Mutating an antibody Fv against a Thermoprotei archaeon exonuclease

The target is an exonuclease from a Thermoprotei archaeon.

Target sequence: MQISLQSGGDKVSLPSNLYVVIHNVYSITKLYEAARISYGMGVKTFIISKAVGSAAQEGVPDVQKLALKLNRNMLYLADLNDVIDVLKPDYVYVFVRKDRADQQFNPDEIAGYLIDGKKVVLVFGGAEPGLTRKEIEKGIPIYIDGADDVGSLGQISISLYEISKALKQKTSDN

Starting Fv, numbered sequentially along each chain: VH: QVQLVQSGAEVKKPGASVKVSCKASGYTFTDYLMHWVRQAPGQGLEYMGWIYPAKGKTNYAQKFQGRVTMTRDTSISTVYMEVRRLRSDDTAVYYCATSFDSKQVWGQGTLVTVSS VL: DIVMTQSPSSLSASVGDRVTITCRASQNIYKALHWYQHEPGKAPKLLIYAASRLKGGVTSRFSGSGSGTDFTLTISTLQPEDFATYYCLQTRNYPYTFGGGTKVDIK

Co-folded model of the target and the binder:
Amino acid sequence: MQISLQSGGDKVSLPSNLYVVIHNVYSITKLYEAARISYGMGVKTFIISKAVGSAAQEGVPDVQKLALKLNRNMLYLADLNDVIDVLKPDYVYVFVRKDRADQQFNPDEIAGYLIDGKKVVLVFGGAEPGLTRKEIEKGIPIYIDGADDVGSLGQISISLYEISKALKQKTSDN
Amino acid sequence: QVQLVQSGAEVKKPGASVKVSCKASGYTFTDYLMHWVRQAPGQGLEYMGWIYPAKGKTNYAQKFQGRVTMTRDTSISTVYMEVRRLRSDDTAVYYCATSFDSKQVWGQGTLVTVSS
Amino acid sequence: DIVMTQSPSSLSASVGDRVTITCRASQNIYKALHWYQHEPGKAPKLLIYAASRLKGGVTSRFSGSGSGTDFTLTISTLQPEDFATYYCLQTRNYPYTFGGGTKVDIK
Repeated sequence: MQISLQSGGDKVSLPSNLYVVIHNVYSITKLYEAARISYGMGVKTFIISKAVGSAAQEGVPDVQKLALKLNRNMLYLADLNDVIDVLKPDYVYVFVRKDRADQQFNPDEIAGYLIDGKKVVLVFGGAEPGLTRKEIEKGIPIYIDGADDVGSLGQISISLYEISKALKQKTSDN
Repeated sequence: QVQLVQSGAEVKKPGASVKVSCKASGYTFTDYLMHWVRQAPGQGLEYMGWIYPAKGKTNYAQKFQGRVTMTRDTSISTVYMEVRRLRSDDTAVYYCATSFDSKQVWGQGTLVTVSS
Repeated sequence: DIVMTQSPSSLSASVGDRVTITCRASQNIYKALHWYQHEPGKAPKLLIYAASRLKGGVTSRFSGSGSGTDFTLTISTLQPEDFATYYCLQTRNYPYTFGGGTKVDIK
């Protein structure tokens, strides 16, 4: 089992069938911090989809170094279609604001899919304005109730934390 | 390479119990749910519930609460599904199923016949 | 429990026909709906997952559509090997629930 590789013996882990994608990212800092948060919460594979400018030239190599240091995986892909083609996921969730989604983020549902062996991809926008309508349509748009304008780093942090809690509940009690 | 192999067909009398085994190979048995589904002759598919082998936690469909017990032996990567107080309408083919890495795998099915 | 109402319960069709099967969920299940083909004596075979995604290795004659409560499986050009029973399955909430099935018979 497995599966934290962090110094100091702490074991923070999320199932390997959970994937985090940051899409259309321009900021070196946002890209790096998205990866750092994801790996710190136990994500095994962090995916960069469509990095632009200095994020591509500087940020992607920085995340690659971080992934190697932590013995984790990074994928760098051209667009969201490539993510879907490579992973063939069972579920793609696209995090958006409340006015662009009918479905709330439900960590219990996602945790259930994860322990049922489904590949689950979480997609976050890397820039303002957010994801386009065509990008959102590639998955199930969801919003985080009570946290509508926290930015993509906030969305990543909250969603991964809540999924981790839901996983503990499903494996510990009914 | 992922495979689920179930125990053989059984014939039982009403009031008895039956325990069907499902042995898994080719994946990390403890990490993923094992589901049970049955089909009575001439009927549709019916979902029974799941077991999470790492902890032995179960979830049963309401129809089967109190009559079905699922257990596992992690040392031999095997799940067991027991139906107690059998009735003639429990005659069915019983399937175990799992998903691993988006691959869905089903056992070959086990026919349980309940006749007086 | 989420009730899945599948229609029709049976249909007769000829090779080459376009066949449409529907499922309706008793509550919003978003895209957590899957379609199975079942032949007697065999385990069910997954055709479509997440409402519209074709399982690898499945012929493109099968397609799925819908979200929320109304879902459709379409067989564009029925072939001899497609005479089987088809089931929808929702996985939004436990317990998972199947539709009642649609038997597709030769005309």

All structures and effects on binding described here come from computation, not experiment.

Round 1. Mutating heavy leucine 33 to tyrosine (CDR-H1) and light histidine 34 to tyrosine (CDR-L1) is predicted to weaken binding. Neither the starting design nor this variant docks convincingly, so contacts cannot explain the difference.

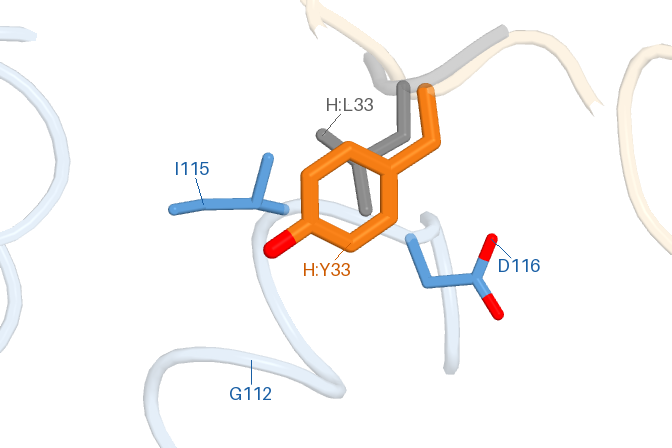
Heavy leucine 33 to tyrosine with target Gly112, Ile115 and Asp116, showing the old side chain in gray, the new in orange and the target's residues in blue. These views use one predicted model apiece and draw its polar contacts as dashes; the text goes by what most predictions agree on, which may be fewer bonds.

Round 2. Heavy leucine 33 to isoleucine and heavy tyrosine 52 to serine (CDR-H2) give a predicted loss. One mutation shifts a branch and the other removes an aromatic ring, but the placement stays too uncertain to interpret either.

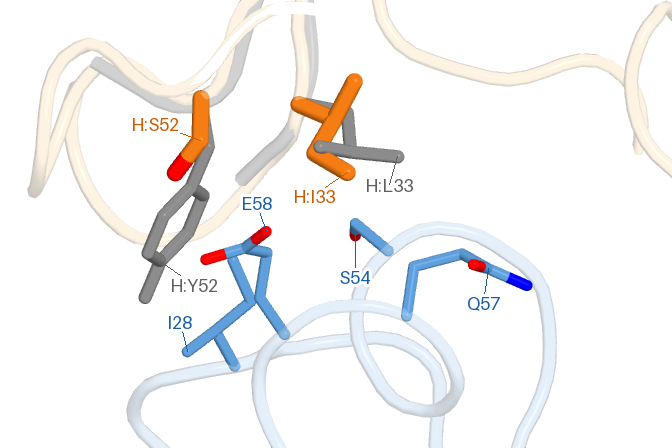
Heavy leucine 33 to isoleucine and tyrosine 52 to serine, with the old binder overlaid on the new pose and target Ile28, Ser54, Gln57 and Glu58.

Round 3. Heavy aspartate 31 to phenylalanine (CDR-H1) with heavy serine 99 to threonine (CDR-H3) is disfavored by the calculation. There is still no reliable complex to interpret, so the starting design stands.

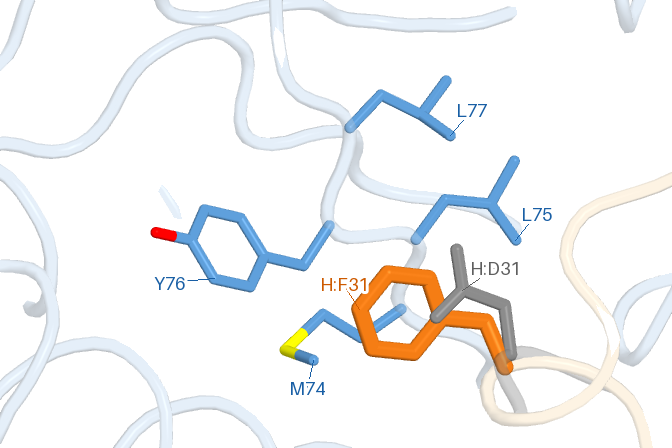
Heavy aspartate 31 to phenylalanine, with the old binder overlaid on the new pose and target Met74, Leu75, Tyr76 and Leu77.

Round 4. Heavy aspartate 101 to asparagine (CDR-H3) is predicted to be advantageous. The Fv now takes a definite position, with heavy Asn101 grazing target Gly117 and Lys119. Removing a negative charge may ease the approach to target Asp90 and Asp116, though such faint contacts leave the cause open. This becomes the best design so far.

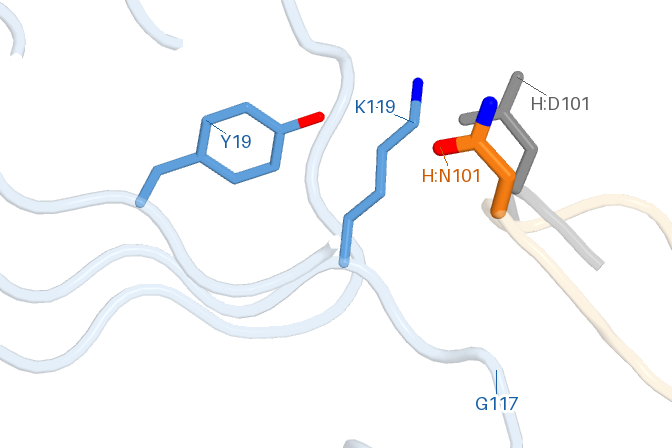
Heavy aspartate 101 to asparagine with target Tyr19, Gly117 and Lys119.

Round 5. Heavy aspartate 31 to glutamate, heavy serine 102 to arginine (CDR-H3) and light tyrosine 49 to histidine (framework) together bring a large predicted loss. Before, heavy Asp31 only brushes target Ile115, while light Tyr49 hydrogen-bonds to the backbone of target Pro89. Heavy Ser102 hydrogen-bonds to target Asp90 and pairs backbones with Gly117. Afterwards the docking is unreliable. Arginine may be too large for the serine's niche, but it is not tested alone.

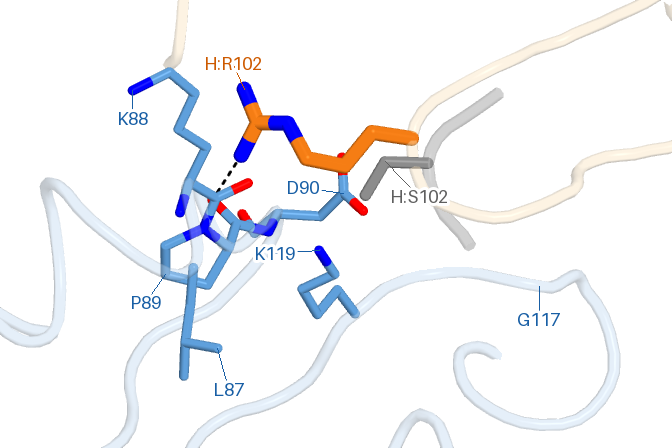
Heavy serine 102 to arginine with target Lys88, Pro89, Asp90, Gly117 and Lys119.

Round 6. With heavy lysine 55 to aspartate (CDR-H2), light arginine 92 to serine and light tyrosine 96 to leucine (both CDR-L3), the Fv is a much poorer predicted binder. Heavy Lys55 had rested on target Thr171, light Arg92 had a salt bridge to target Glu109, and light Tyr96 skimmed target Asp116. No dependable pose remains. Serine cannot replace that charge pairing, which is one plausible cause.

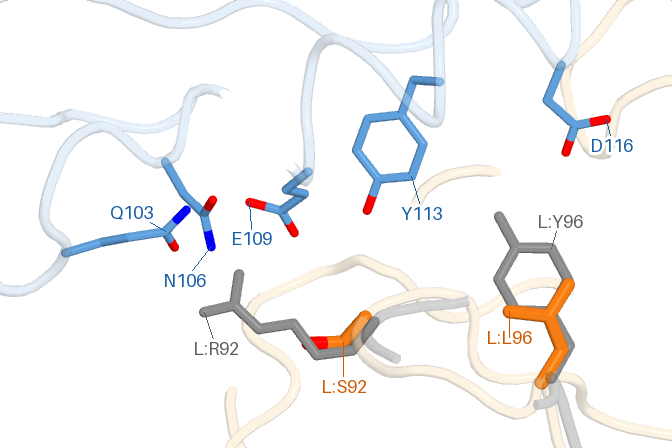
Light arginine 92 to serine and tyrosine 96 to leucine, overlaid on the earlier pose with target Glu109, Tyr113 and Asp116.

Round 7. Heavy phenylalanine 100 to leucine (CDR-H3) plus light alanine 32 to phenylalanine (CDR-L1) is predicted to be very damaging. The original residues make only glancing contact with target Gly117 and Tyr113, respectively, yet the docking becomes uncertain. A ring replacing alanine's methyl group could crowd the interface.

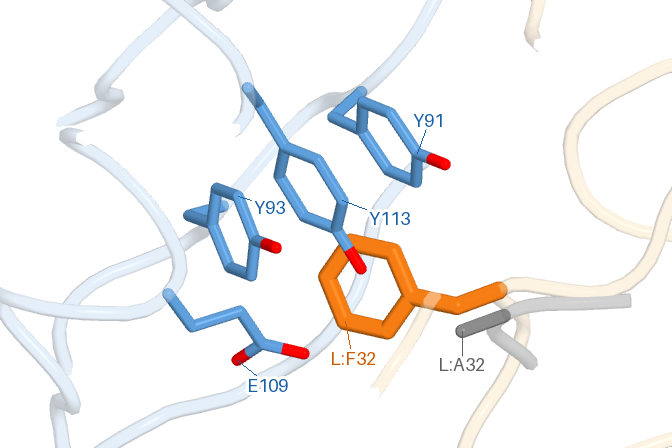
Light alanine 32 to phenylalanine, overlaid on the earlier pose with target Tyr91, Glu109 and Tyr113.

Round 8. Heavy lysine 57 to threonine (CDR-H2) is predicted to weaken binding sharply. The lysine hydrogen-bonds to the backbone of target Gln169 and lies along Lys170, whereas the variant has no settled position. Threonine is probably too short to reach the end of that helix.

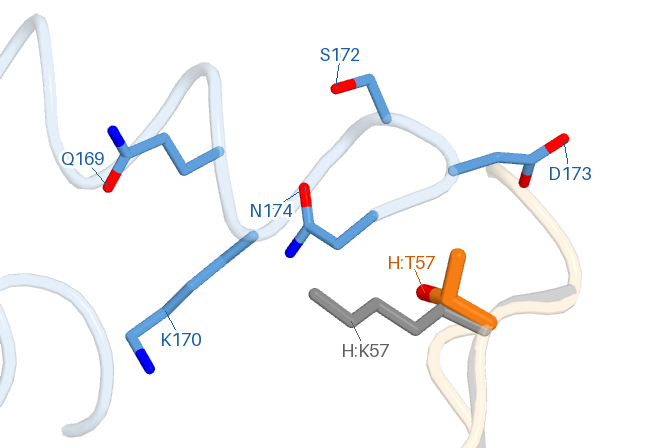
Heavy lysine 57 to threonine with target Gln169, Lys170 and Ser172.

Round 9. Heavy lysine 55 to tyrosine yields a poorer predicted binder. Lysine lies against target Thr171, and with tyrosine the complex is no longer well defined. Since the aspartate variant also lost ground, this spot may prefer a flexible, positive side chain.

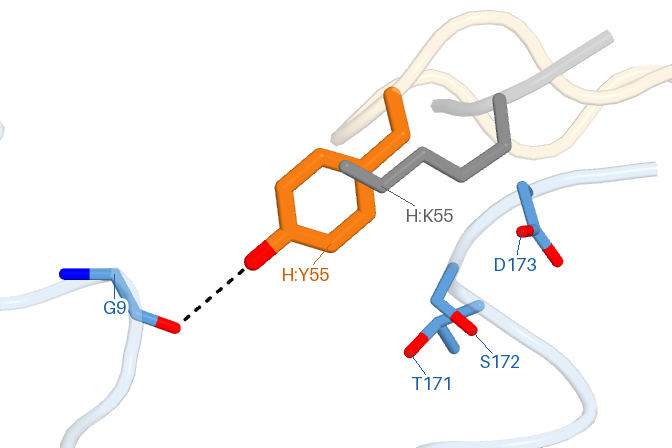
Heavy lysine 55 to tyrosine with target Thr171, Ser172 and Asp173.

Round 10. Heavy serine 99 to threonine and light threonine 91 to aspartate (CDR-L3) produce a predicted gain. Heavy Thr99 sits against target Gly117, which serine only grazed. Light Asp91 replaces faint contacts with a hydrogen bond to target Tyr91 and a salt bridge to Lys118. These may outweigh its nearness to the like-charged target Asp116 and a lost contact between light Ala50 and target Tyr91. Both mutations carry forward, including the threonine that was part of a losing pair in round 3.

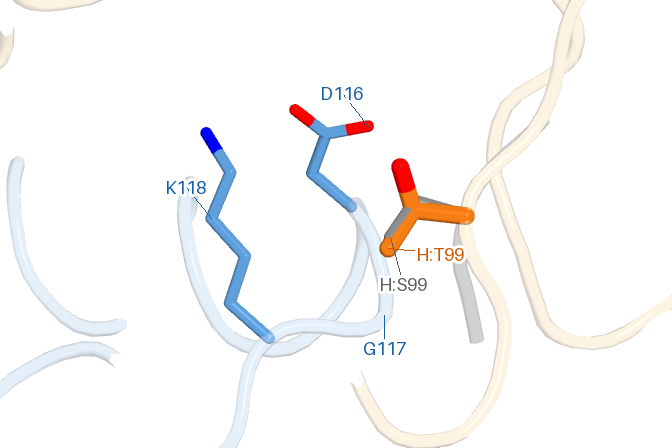
Heavy serine 99 to threonine with target Asp116, Gly117 and Lys118.

Round 11. Heavy phenylalanine 100 to leucine, heavy serine 102 to glutamate and light tyrosine 96 to serine are strongly disfavored by the calculation. The docking turns unreliable, where before heavy Phe100 brushed target Gly117, heavy Ser102 hydrogen-bonded to target Asp90 and light Tyr96 to target Asp116. Glutamate may be both too long and repelled by Asp90, and serine probably cannot reach Asp116.

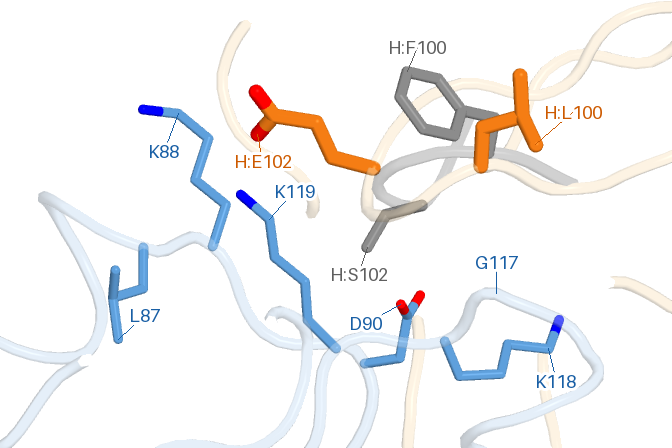
Heavy serine 102 to glutamate and phenylalanine 100 to leucine with target Asp90, Gly117 and Lys119.

Round 12. Heavy lysine 103 to alanine (CDR-H3), light tyrosine 30 to tryptophan (CDR-L1) and light arginine 53 to tyrosine (CDR-L2) are predicted to strengthen binding. Heavy position 103 has no consistent partner either way. Light position 30 moves from target Gln103 to Tyr91, Gly139 and Ile140, plausibly burying more nonpolar surface. Light position 53 trades a hydrogen bond to the backbone of target Asp90 for contact with Lys88, and light Arg92 gains hydrogen bonds to target Tyr113. All three mutations are kept, with the credit undivided.

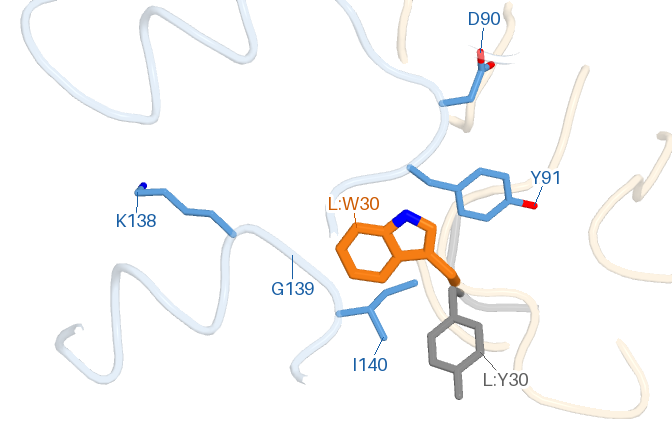
Light tyrosine 30 to tryptophan, with the old binder overlaid on the new pose and target Tyr91, Gly139 and Ile140.

Round 13. Heavy tyrosine 52 to histidine causes a large predicted loss. Both rings touch target Ile115 and Thr171, so the local contacts do not explain it, though histidine is smaller and more polar. Elsewhere, heavy Tyr32 gains contact with target Ile115, but light Trp30 leaves target Tyr91 and Gly139, and light Arg92 loses its side-chain hydrogen bond to target Tyr113.

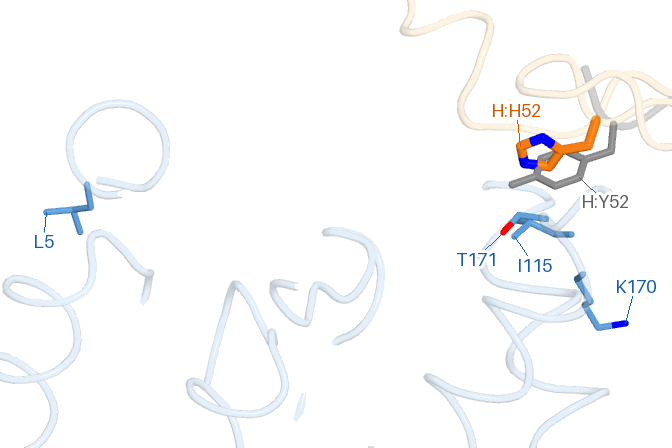
Heavy tyrosine 52 to histidine with target Ile115, Lys170 and Thr171.

Round 14. Light lysine 31 to phenylalanine (CDR-L1) makes a far poorer predicted binder. The lysine has no lasting contact with the target, yet the variant cannot be placed reliably. The contacts offer no explanation.

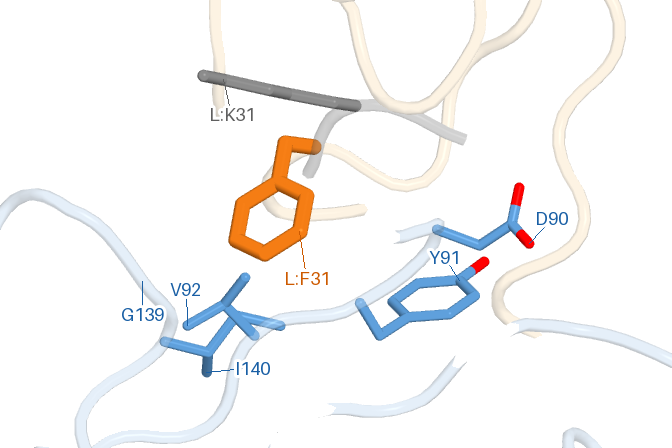
Light lysine 31 to phenylalanine with target Asp90, Tyr91 and Gly139.

Round 15. Reverting heavy asparagine 101 to aspartate and light tyrosine 53 to arginine is predicted to be highly damaging. Heavy Asp101 gains a salt bridge to target Lys119 and a backbone hydrogen bond with Gly117. However, light Arg53 gives up the contact with target Lys88 and merely skims Pro89, Asp90, Lys138 and Gly139. Light Trp30 again leaves target Tyr91 and Gly139, and light Arg92 loses its backbone hydrogen bond to target Tyr113. A new salt bridge does not guarantee a predicted gain.

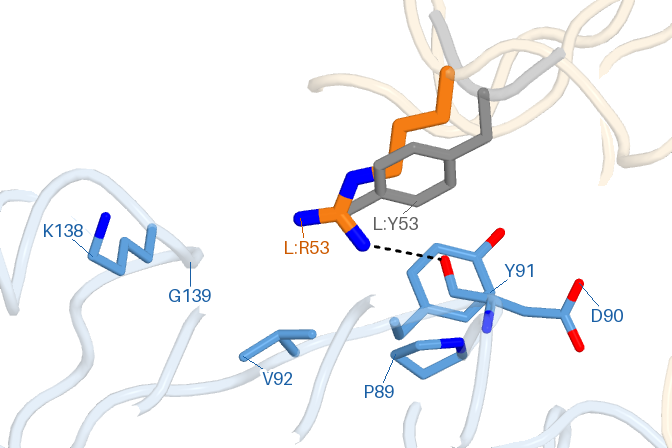
Light tyrosine 53 to arginine, with the old binder overlaid on the new pose and target Pro89, Asp90, Lys138 and Gly139.

Round 16. Heavy phenylalanine 100 to isoleucine with light tyrosine 49 to serine is favored by the calculation. Heavy position 100 still only brushes target Gly117. Light Ser49 hydrogen-bonds to target Asp90, which tyrosine was only grazing, so the smaller residue may allow a closer fit. Light Trp30 leaves target Tyr91, Gly139 and Ile140, but light His34 gains a hydrogen bond to target Tyr91. Heavy Asn101 now touches target Asn17 and hydrogen-bonds to Tyr19. This is the new best design so far.

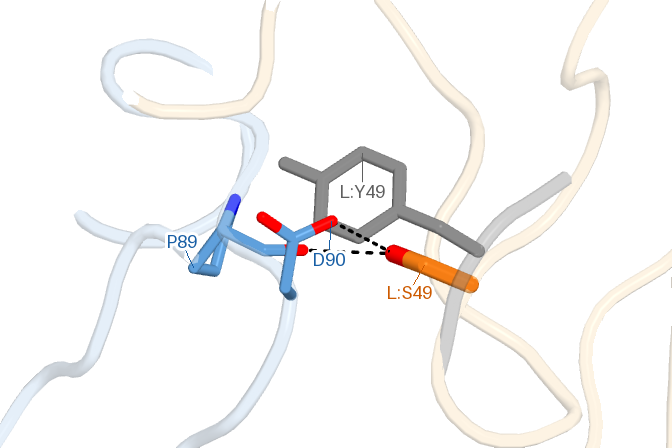
Light tyrosine 49 to serine, with the old binder overlaid on the new pose and target Pro89 and Asp90.

Round 17. Heavy leucine 33 to glycine, light leucine 54 to aspartate (CDR-L2) and light tyrosine 96 to arginine amount to a predicted loss. Heavy Gly33 keeps the backbone hydrogen bond with target Ile115 but loses leucine's packing against Ile115 and Asp116, although heavy Trp50 now touches Ile115. Light position 54 stays marginal beside target Lys88. Light Arg96 swaps a hydrogen bond to target Asp116 for a salt bridge, but sits near the positive Lys118, and light Ser49 loses its hydrogen bond to target Asp90. Lost packing and charge repulsion could both contribute.

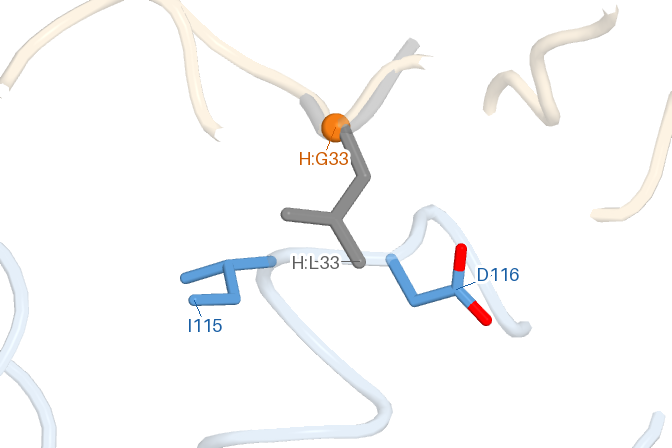
Heavy leucine 33 to glycine with target Ile115 and Asp116.

The best design overall comes from round 16 and is a far better predicted binder than the start, with a well-defined modelled interface. It carries heavy Thr99, Ile100, Asn101 and Ala103, and light Trp30, Ser49, Tyr53 and Asp91.

Final sequence: VH: QVQLVQSGAEVKKPGASVKVSCKASGYTFTDYLMHWVRQAPGQGLEYMGWIYPAKGKTNYAQKFQGRVTMTRDTSISTVYMEVRRLRSDDTAVYYCATTINSAQVWGQGTLVTVSS VL: DIVMTQSPSSLSASVGDRVTITCRASQNIWKALHWYQHEPGKAPKLLISAASYLKGGVTSRFSGSGSGTDFTLTISTLQPEDFATYYCLQDRNYPYTFGGGTKVDIK

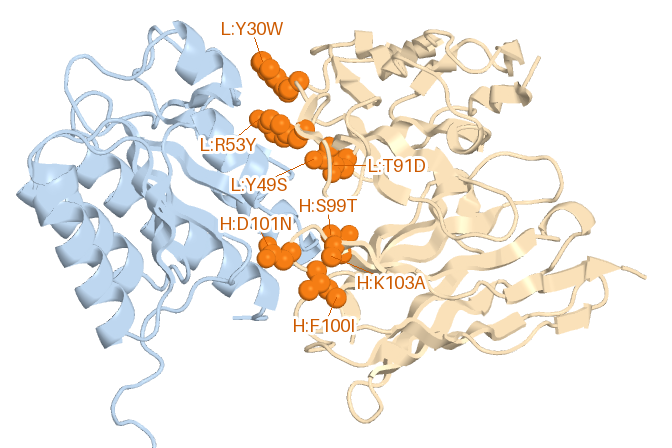
The whole final complex, with the target in pale blue, the binder in pale orange and side chains that differ from the start as orange spheres.

The predictions favor a binder that holds the target from Ile115 to Lys119. Target Ile115 takes hydrophobic and aromatic cover from heavy Tyr32, Leu33 and Tyr52, and Asp116 hydrogen-bonds with heavy His35 and light Tyr96. Target Gly117 suits compact, neutral residues at heavy 99, 101 and 102, the last two pairing backbones with it. Target Lys118 takes an acid at light 91.

Nearby, the models favor small hydroxyl groups for target Asp90, at heavy Ser102 and light Ser49, alongside a salt bridge from light Lys55. Target Tyr91 is enclosed by light Ala32, His34, Ala50, Tyr53 and Asp91. At the edges, long positive side chains are favored: light Arg92 for target Glu109, and lysines at heavy 55 and 57 near the target's C-terminal helix.

The calculations disfavor aspartate at heavy 101, histidine at heavy 52, tyrosine at heavy 55, threonine at heavy 57 and phenylalanine at light 31, each tested alone. With less certainty, because they come in combinations, they also argue against long charged residues at heavy 102, bulk at light 32, and replacing heavy Leu33 or light Tyr96.